The target was a Colicin D immunity protein domain-containing protein from Saprospira grandis: MLKKIATDINRLADMIWGEDYYDETEIDEFATAIDVDLGLYQLDSRKRYDPELEELRLKFIKILADWESIR
The binder was an antibody Fv, and its starting heavy-chain and light-chain sequences were: VH: EVQLVESGGGLVQPGGSLRLSCATSGYISDYGSMHWMRQAPGKGLEWVAGIELDDGDTSYADSVKGRFTISVDKSKNTLYLQMNSLRAEDTAVYYCARGPITLRGPPLQVFQVWGQGTLVTVSS VL: DIQMTQSPSSLSASVGDRVTITCRASQDISKYLNWYQQKPGKAPKLLIYYADRLNSGVPSRFSGSGSGTDYTLTISSLQPEDFATYYCQQGYSSVSTFGAGTKVEIK

Here is the predicted structure of the unmutated complex.
């Protein structure tokens, strides 16, 4: 599951910064889906701290912040 | 695997009070939300109340507002539902559930983890 | 409150059939729509979240679709273990609401 989330985060970045055009609705819906996936994985985790999950969360937060800065 | 176990259900007269408990097998952190749902015998699901674990913000269905109070004791890893002024229509199996909190607003309310339920019977 | 109108209320189908259940919201809920399965005597289980995303461990014969006010749950090839009641739920508002349910009976 973390590998799928990592792939989706990279795709989100490509939708925002890549060569193909995606409208704001498409990007927003995909970002929302990733956000829910991260939350559901965190609920399933038995670890108090999961460094792989935290790394992905921070990357996702950074991508969202950068996107907000250019919209 | 996170597990939720409800307790405190039973038989109570109209106008009475009851407190339900929902114990978690892990710790309750500032992450996510917790909820109570109910299901009257032979009927559908109804959301009753929710609490955001980060700031303690609560919400209630109109049918229970002013009578029920949701709360969390993080030191005991336990969610509570205080039910006052009980009515026959409150008879149901009560489920606790846990959902994620999301970074983007508005958050999606979704209930991934459910307990197995506790029966509350309000007899007239 | 956001009202969720679910149809049909019940259906009967054979193993292998394609089953479609619909849910309509009283306002645009922007794909904030989840599907649950409940078997008799058991707690509900999350099947689909955010209209079309399959929860972990759910068989691929289950799928969701929709946007705006109209949403659909599809079982592509009904199996005996799919006998259950299915509920949609909007997660858009802080006051969440469920559809009335669809009971699926296997012939």
């Amino acid at each position: 599951m973390l590998k799928k989330i990592a792939t989706d985060i990279n795709r989100l970045a490509d939708m925002i910064w890549g060569e193909d055009y995606y409208d704001e609705t498409e990007i927003d819906e995909f970002a929302t889906a990733i956000d829910v996936d991260l939350g559901l994985y965190q609920l399933d985790s038995r670890k108090r701290y999961d460094p792989e999950l935290e790394e992905l969360r921070l990357k996702f937060i950074k991508i969202l912040a950068d996107w907000e800065s250019i919209r | 695997e996170v597990q939720l176990v409800e307790s405190g259900g039973g038989l109570v007269q109209p106008g009475g009070s009851l407190r339900l408990s929902c114990a978690t097998s892990g710790y309750i952190s500032d992450y996510g939300s917790m909820h109570w749902m109910r299901q009257a015998p032979g009927k559908g699901l109804e959301w009753v109340a929710g609490i955001e674990l980060d700031d303690g913000d609560t919400s209630y269905a109109d049918s229970v507002k002013g009578r029920f109070t949701i709360s969390v004791d993080k030191s005991k890893n336990t969610l509570y539902l205080q039910m006052n002024s009980l009515r026959a229509e409150d008879t149901a199996v009560y489920y606790c559930a846990r959902g994620p909190i999301t970074l983007r607003g508005p958050p999606l309310q979704v209930f991934q983890v459910w307990g197995q339920g506790t029966l509350v019977t309000v007899s007239s | 409150d956001i009202q969720m109108t679910q149809s049909p209320s019940s259906l009967s189908a054979s193993v292998g059939d394609r089953v479609t259940i619909t849910c309509r919201a009283s306002q645009d809920i922007s794909k904030y729509l989840n599907w649950y399965q409940q078997k008799p005597g058991k707690a509900p289980k999350l099947l689909i979240y955010y209209a079309d995303r399959l929860n972990s461990g759910v068989p691929s014969r289950f799928s969701g679709s929709g946007s705006g006010t109209d949403y659909t749950l599809t079982i592509s090839s009904l199996q005996p273990e799919d006998f259950a009641t299915y509920y949609c739920q909007q997660g858009y508002s802080s006051v969440s609401t469920f559809g009335a349910g669809t009971k699926v009976e296997i012939k």

Residues were numbered sequentially along each chain as shown, not by an antibody scheme. Both the structures and the outcomes below were computed: a model's estimate of the interface, not a laboratory assay, decided how each mutant compared.

The site was largely helical and mixed in character. Target Val36, Leu40, Leu43, Ile61 and Leu64 offered greasy surface, Asp28, Glu29, Asp35 and Asp37 supplied negative charge, and Arg48 and Arg57 supplied positive charge. In the starting design, the third heavy-chain CDR covered most of the greasy surface, while the light chain sat over Glu29, Thr32, Ala33 and Asp37. This design was the first template.

The first mutant carried the light-chain swap Tyr32Trp, in the first light-chain CDR. It was predicted to bind more weakly than the template, which was kept. Tyr32 had made only slight contact with target Thr32, whereas Trp32 lay against both Thr32 and Val36. Elsewhere, heavy-chain Tyr27 lost its hydrogen bond to the backbone of target Arg48, and light-chain Lys31 lost its packing on Glu29. The bulkier ring may have disturbed its surroundings.

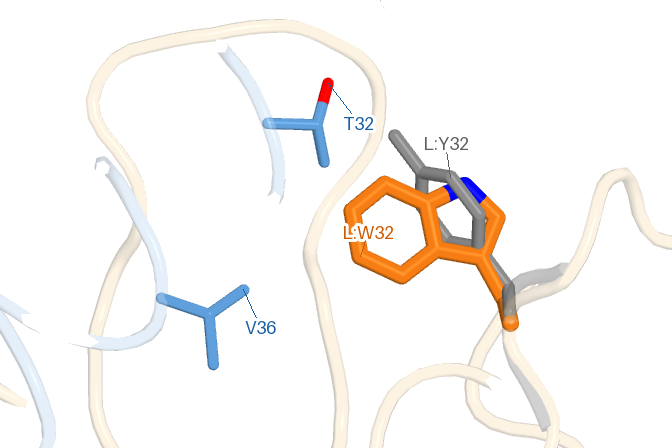
Light-chain Tyr32Trp near target Thr32 and Val36, with the old side chain in gray, the new one in orange and the target's residues in blue. These views use one predicted model apiece and draw its polar contacts as dashes; only those that persist from model to model count as bonds in the text.

Next came the heavy-chain swap Tyr27Leu, in the first heavy-chain CDR. Predicted affinity was essentially unchanged, and the template stayed. Tyr27 had packed on target Arg48 and hydrogen-bonded to its backbone; Leu27 held no lasting contact. Those interactions probably contributed little in this template.

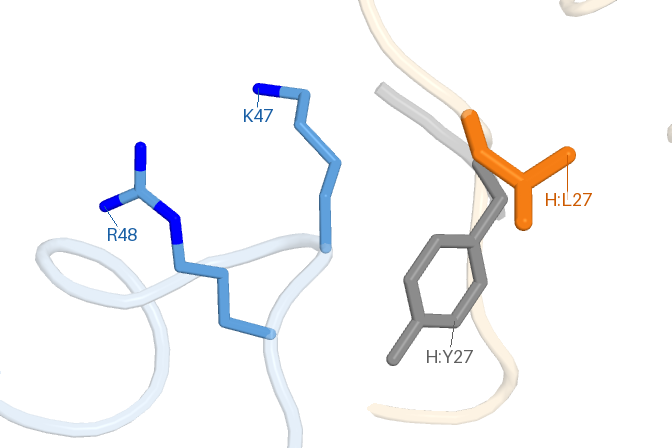
Heavy-chain Tyr27Leu beside target Lys47 and Arg48.

A mutant with four swaps followed: heavy-chain Gly99Ser and Pro100Thr in the third CDR, light-chain Tyr49Lys in the framework, and light-chain Tyr50Met in the second CDR. The calculation strongly disfavored it, so the template was retained. Pro100 had covered target Gly39, Leu40 and Leu43; Tyr49 had packed on Val36, Asp37 and Leu40 and hydrogen-bonded to Asp37; Tyr50 had rested on Glu29, Thr32 and Ala33. None of the four new side chains could be placed reliably, so the contacts could not show which swap did the harm.

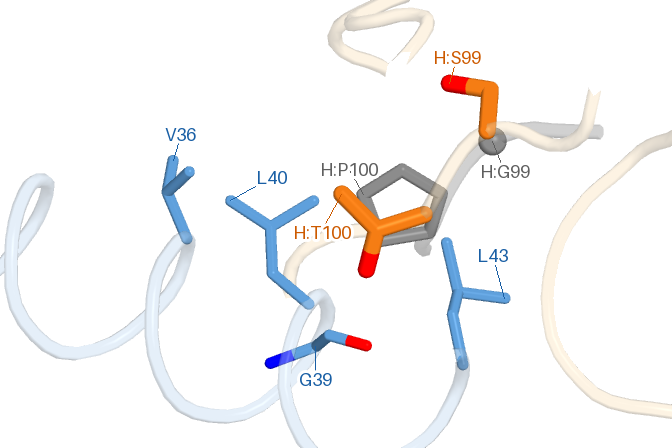
Heavy-chain Pro100Thr and Gly99Ser near target Val36, Gly39, Leu40 and Leu43.

The heavy-chain swap Ile101Tyr, in the third CDR, was tested alone. This mutant was predicted to bind more tightly and became the new template. Ile101 had made no lasting contact, while Tyr101 lightly touched target Asp35, Gly39 and Arg57. The larger side chain probably helped by reaching the target, though the contacts were slight.

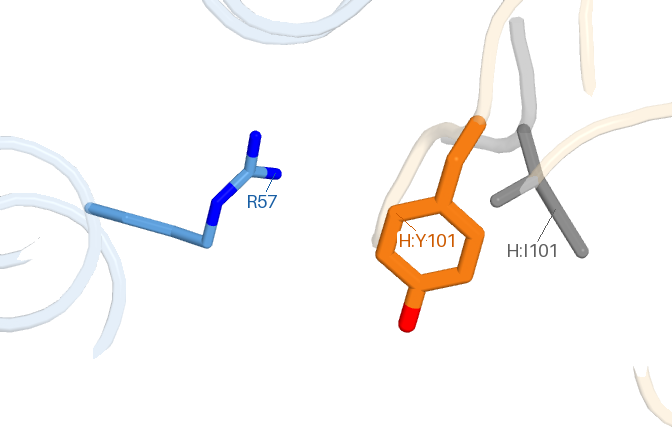
Heavy-chain Ile101Tyr near target Arg57.

In the same CDR, the heavy-chain swap Arg104Tyr was then made. Predicted affinity was about level with the template, which did not change. Arg104 had formed a salt bridge with target Asp28 and packed on Ala31, Asp35 and Leu64. Tyr104 replaced the salt bridge with a hydrogen bond to Asp28 and also packed on Thr32 and Trp67. The wider aromatic contact plausibly offset the lost charge pairing.

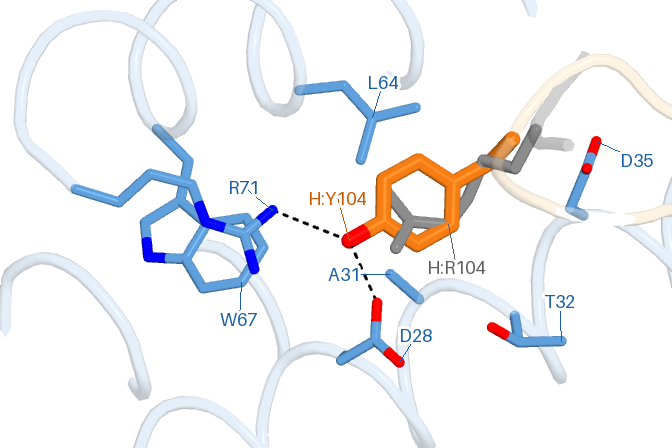
Heavy-chain Arg104Tyr among target Asp28, Ala31, Thr32, Asp35, Leu64, Trp67 and Arg71.

The next mutant combined heavy-chain Tyr31Glu in the first CDR, heavy-chain Arg104Trp and Leu108Pro in the third, and light-chain Ser30Arg in the first. Together they were predicted to impair binding, and the template stood. Glu31 gained a salt bridge with target Arg57, and light-chain Arg30 gained one with Asp28. Trp104 lost the salt bridge Arg104 had made with Asp28 but packed on Trp67, while Pro108 still packed on Val36. These contacts did not explain the decline, and the swaps could not be judged separately.

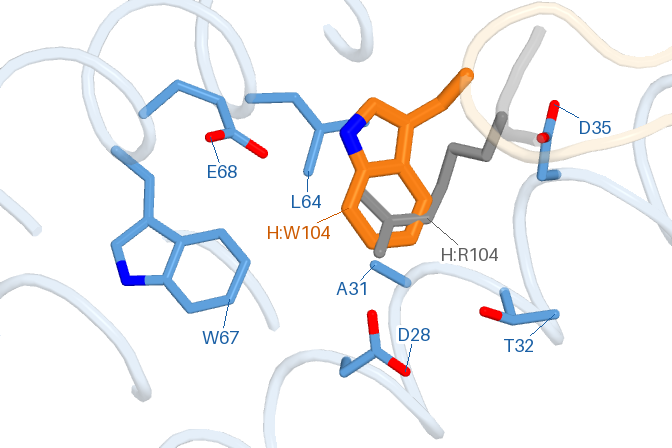
Heavy-chain Arg104Trp among target Asp28, Ala31, Thr32, Asp35, Leu64, Trp67 and Glu68.

Four heavy-chain swaps in the third CDR came next: Arg98Asn, Tyr101Phe, Arg104Ala and Leu108Thr. Predicted affinity was much lower, and the template was kept. Asn98 still packed on target Leu43, and Phe101 still touched Asp35 and Gly39. Ala104 kept only the backbone hydrogen bond to Asp35, and Thr108 merely grazed Val36, where Leu108 had packed. The shrinkage of side chains at 104 and 108 may have cost the most, but the mutant did not isolate either.

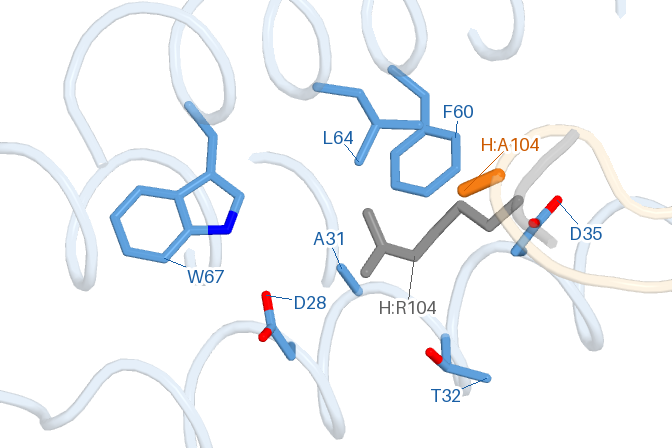
Heavy-chain Arg104Ala near target Asp28, Ala31, Thr32, Asp35, Phe60, Leu64 and Trp67.

The light-chain swap Tyr50Met, in the second CDR, was now tried alone. It was disfavored by the calculation, and the template remained. Met50 kept its packing on target Thr32 and Ala33 but lost Glu29. A flexible, nonpolar side chain was perhaps a poorer partner than tyrosine at this mixed patch.

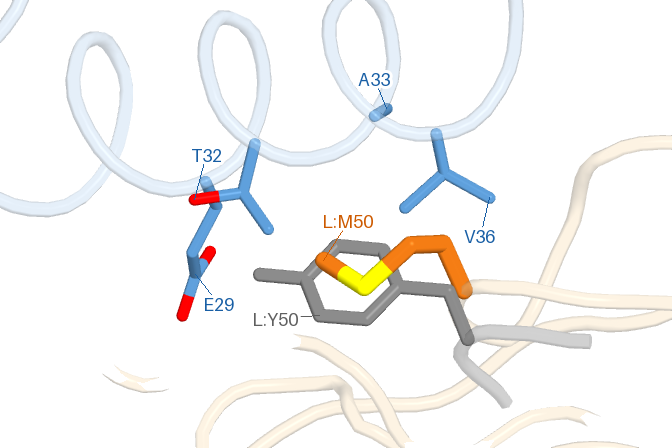
Light-chain Tyr50Met near target Glu29, Thr32, Ala33 and Val36.

Light-chain position 32 was revisited with Tyr32Arg. No real change in affinity was predicted, and the template carried on. Arg32, like Tyr32, made only marginal contact with target Thr32, which probably explains why the swap mattered so little.

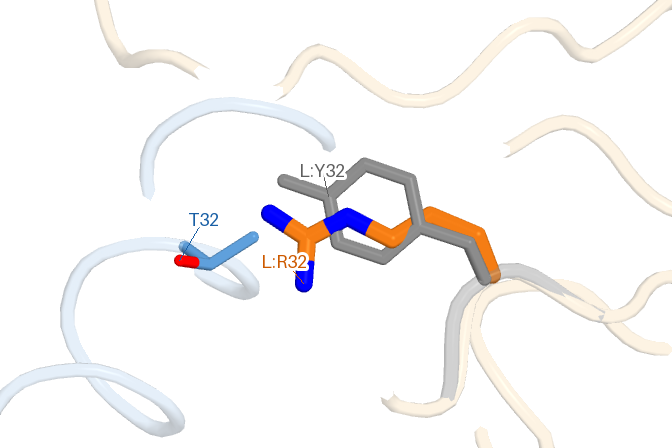
Light-chain Tyr32Arg near target Thr32.

The heavy-chain swap Gln112Tyr, toward the end of the third CDR, followed. The mutant was predicted to bind about as well as the template, which stayed in place. Gln112 had packed on target Leu40; Tyr112 also reached Leu43 and Asp44, with a hydrogen bond to Asp44. Why these added contacts brought no predicted gain was not evident.

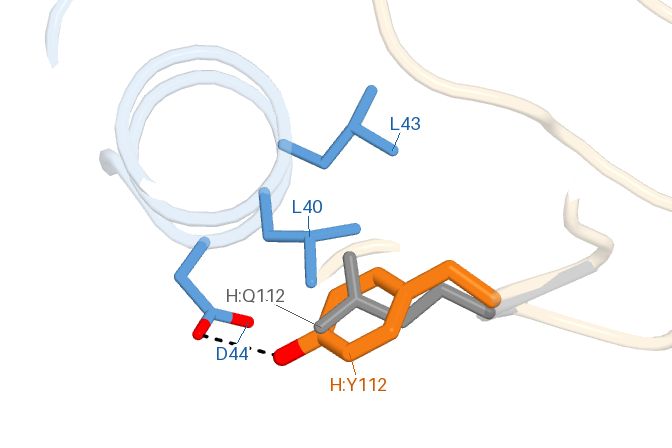
Heavy-chain Gln112Tyr near target Leu40, Leu43 and Asp44.

At light-chain position 50, the swap was Tyr50Trp. Binding was predicted to be far weaker, and the template was retained. Trp50 kept only its packing on target Thr32, losing Glu29 and Ala33, and the neighboring light-chain Lys31 lost its salt bridge with Glu29. The larger ring probably fitted this patch badly.

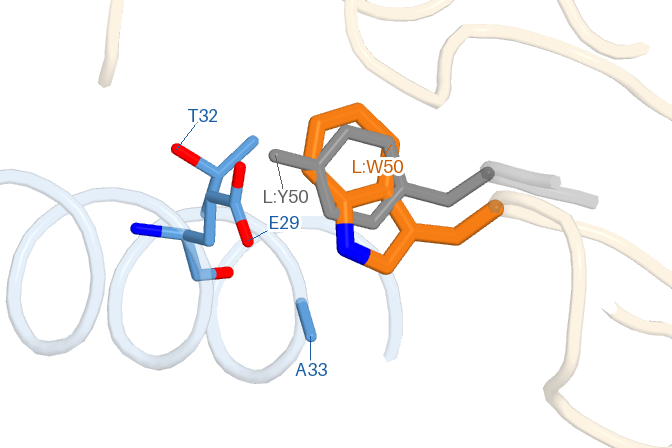
Light-chain Tyr50Trp near target Glu29, Thr32 and Ala33.

The heavy-chain swap Tyr101Phe was then examined by itself. Predicted affinity barely moved, so the template was unchanged. Phe101 kept the same light touches on target Asp35, Gly39 and Arg57, which suggests that the tyrosine's hydroxyl contributed little.

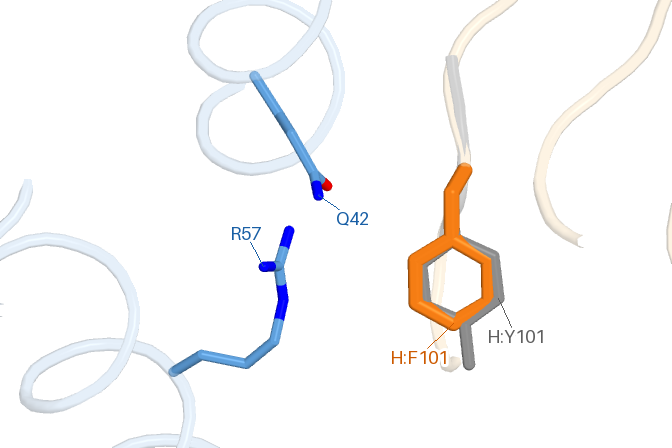
Heavy-chain Tyr101Phe near target Gln42 and Arg57.

Another mutant joined heavy-chain Gly99Ser, Leu103Ile and Arg104Tyr, all in the third CDR, with light-chain Tyr32Arg. The combination was favored by the calculation, and all four swaps entered the new template. Ser99, Ile103 and light-chain Arg32 largely preserved the earlier contacts. Tyr104 exchanged the salt bridge with target Asp28 for a hydrogen bond and packed more widely, adding Thr32 and Phe60. The broader aromatic contact may have helped, but credit could not be assigned to any one swap.

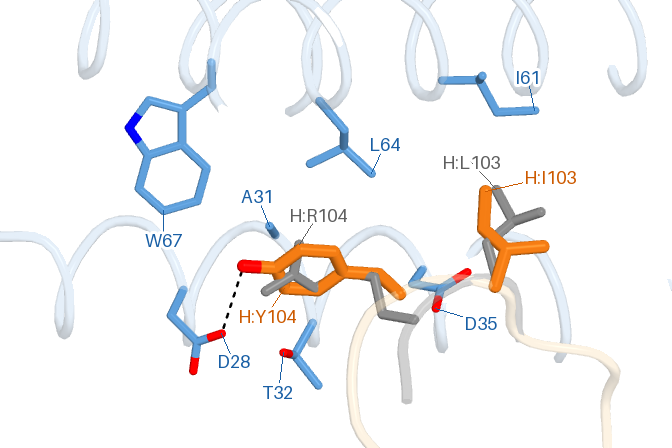
Heavy-chain Arg104Tyr and Leu103Ile among target Asp28, Ala31, Thr32, Asp35, Ile61, Leu64 and Trp67.

On this template, four heavy-chain swaps were made together: Tyr27Arg, Ser99Gly, Tyr104Leu and Gln112Glu. The mutant was predicted to bind more weakly, and the template was kept. Arg27 lost the contacts Tyr27 had made with target Lys47 and Arg48, Leu104 lost the hydrogen bond to Asp28, and Glu112 sat close to the like-charged Asp44. Lost polar contacts and charge repulsion could both have contributed; the mutant did not separate them.

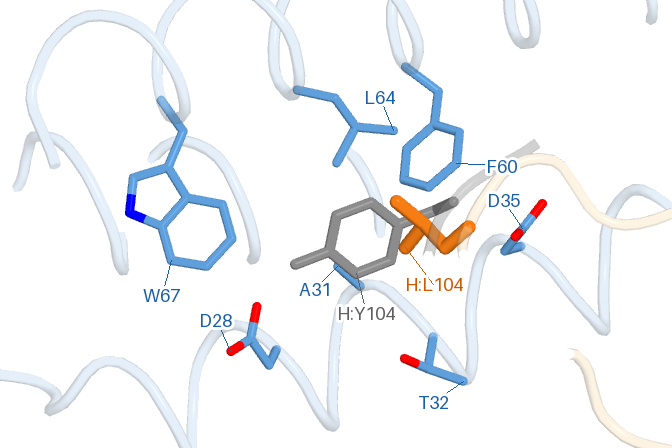
Heavy-chain Tyr104Leu among target Asp28, Ala31, Thr32, Asp35, Phe60, Leu64 and Trp67.

The heavy-chain swap Tyr27Gln isolated position 27 in the newer template. Its predicted affinity was lower, so the template did not change. Tyr27 had packed on target Lys47 and Arg48 and hydrogen-bonded to their backbones, whereas Gln27 made no steady contact. Losing this larger set of contacts probably mattered more here than the loss seen with leucine in the starting design.

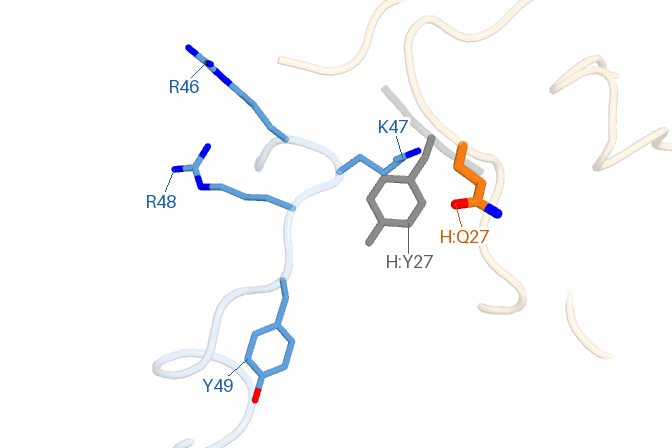
Heavy-chain Tyr27Gln near target Arg46, Lys47, Arg48 and Tyr49.

At heavy-chain position 112, the swap was Gln112Ile. The calculation disfavored it heavily, and the template stood. Ile112 still packed on target Leu40 but lost Leu43, and heavy-chain Tyr101 lost its packing on Arg57. Replacing a polar side chain with a greasy one may have been costly, though the contacts hardly accounted for so large a drop.

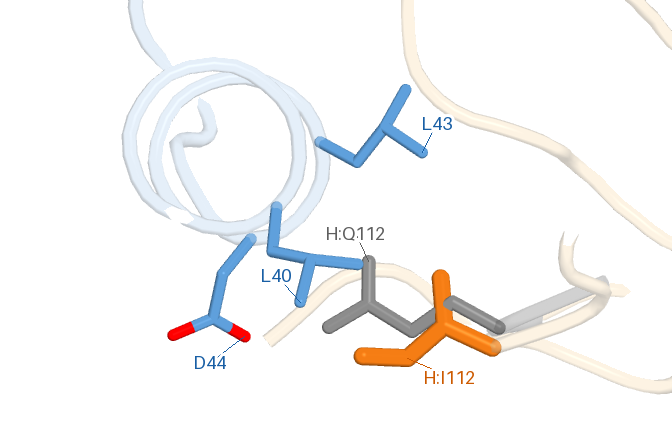
Heavy-chain Gln112Ile near target Leu40, Leu43 and Asp44.

The next mutant held heavy-chain Arg98Glu, Tyr101Arg and Tyr104Phe, plus light-chain Arg53Tyr in the second CDR. Predicted affinity matched the template's closely, and nothing was carried forward. Glu98 gained a salt bridge with target Arg46, but Arg101 lay near the like-charged Arg57. Phe104 lost the hydrogen bond to Asp28 while keeping broad packing, and light-chain Tyr53 lost the salt bridge with Asp37. Gains and losses may have roughly cancelled.

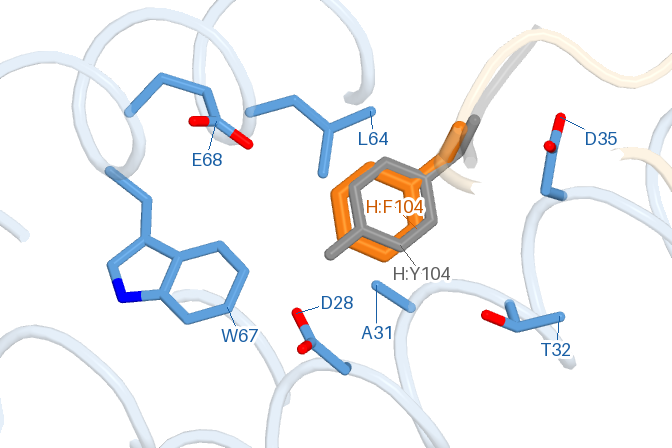
Heavy-chain Tyr104Phe among target Asp28, Ala31, Thr32, Asp35, Leu64, Trp67 and Glu68.

The heavy-chain swap Tyr101Lys was made alone. It was predicted to improve binding and was adopted. Lys101 gave up the packing on target Arg57 and only brushed Asp35. Its positive charge may have suited Asp35, but such faint contact did not fully explain the gain.

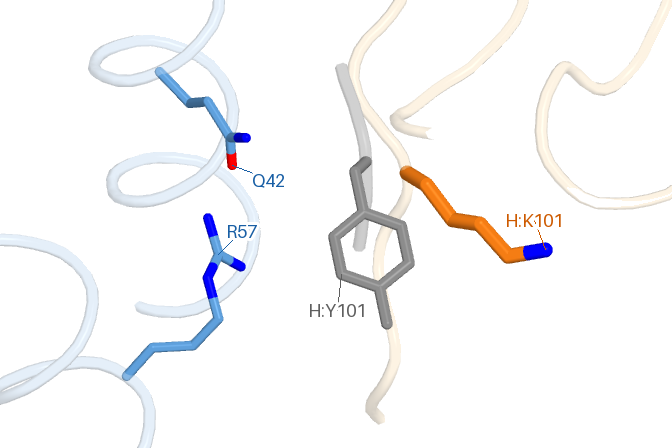
Heavy-chain Tyr101Lys near target Gln42 and Arg57.

That mutant was the overall best, with predicted affinity far higher than the starting design's. It carried heavy-chain Gly99Ser, Ile101Lys, Leu103Ile and Arg104Tyr, and light-chain Tyr32Arg: VH: EVQLVESGGGLVQPGGSLRLSCATSGYISDYGSMHWMRQAPGKGLEWVAGIELDDGDTSYADSVKGRFTISVDKSKNTLYLQMNSLRAEDTAVYYCARSPKTIYGPPLQVFQVWGQGTLVTVSS VL: DIQMTQSPSSLSASVGDRVTITCRASQDISKRLNWYQQKPGKAPKLLIYYADRLNSGVPSRFSGSGSGTDYTLTISSLQPEDFATYYCQQGYSSVSTFGAGTKVEIK

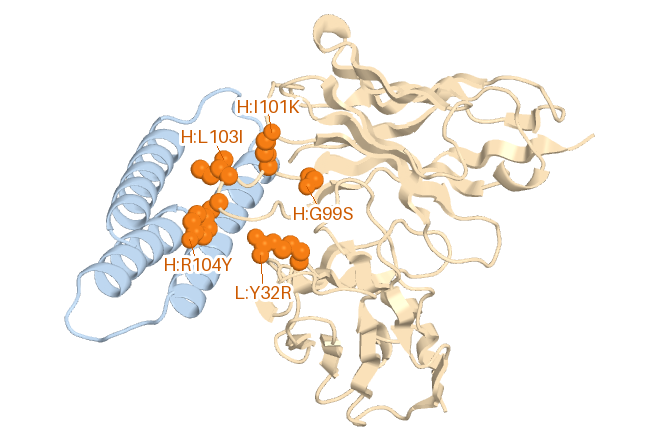
The whole final complex, with the target in pale blue, the binder in pale orange and the side chains that differ from the start as orange spheres.

Taken together, the predictions favored a third heavy-chain CDR that covered the greasy helical surface and also answered its charges. At heavy-chain 104, a broad aromatic able to hydrogen-bond to target Asp28 was a sound choice: tyrosine matched arginine when tested alone and belonged to a favored combination. Alanine, tryptophan and leucine there appeared only in disfavored combinations, so their own effects remained uncertain. At heavy-chain 101, tyrosine was favored over isoleucine, and lysine over tyrosine, while phenylalanine equaled tyrosine. At heavy-chain 112, glutamine or tyrosine served, and isoleucine was best avoided.

On the light chain, the predictions favored keeping Tyr50 over target Glu29, Thr32 and Ala33, since methionine was worse and tryptophan much worse. Position 32 accepted tyrosine or arginine but not tryptophan. Heavy-chain Tyr27 was worth keeping in the later template, although leucine had been tolerated in the first. Heavy-chain Tyr31, Arg98, Pro100 and Leu108 and light-chain Tyr49 also carried contacts in the final design, but they were changed only in combinations, so how far each could vary stayed open.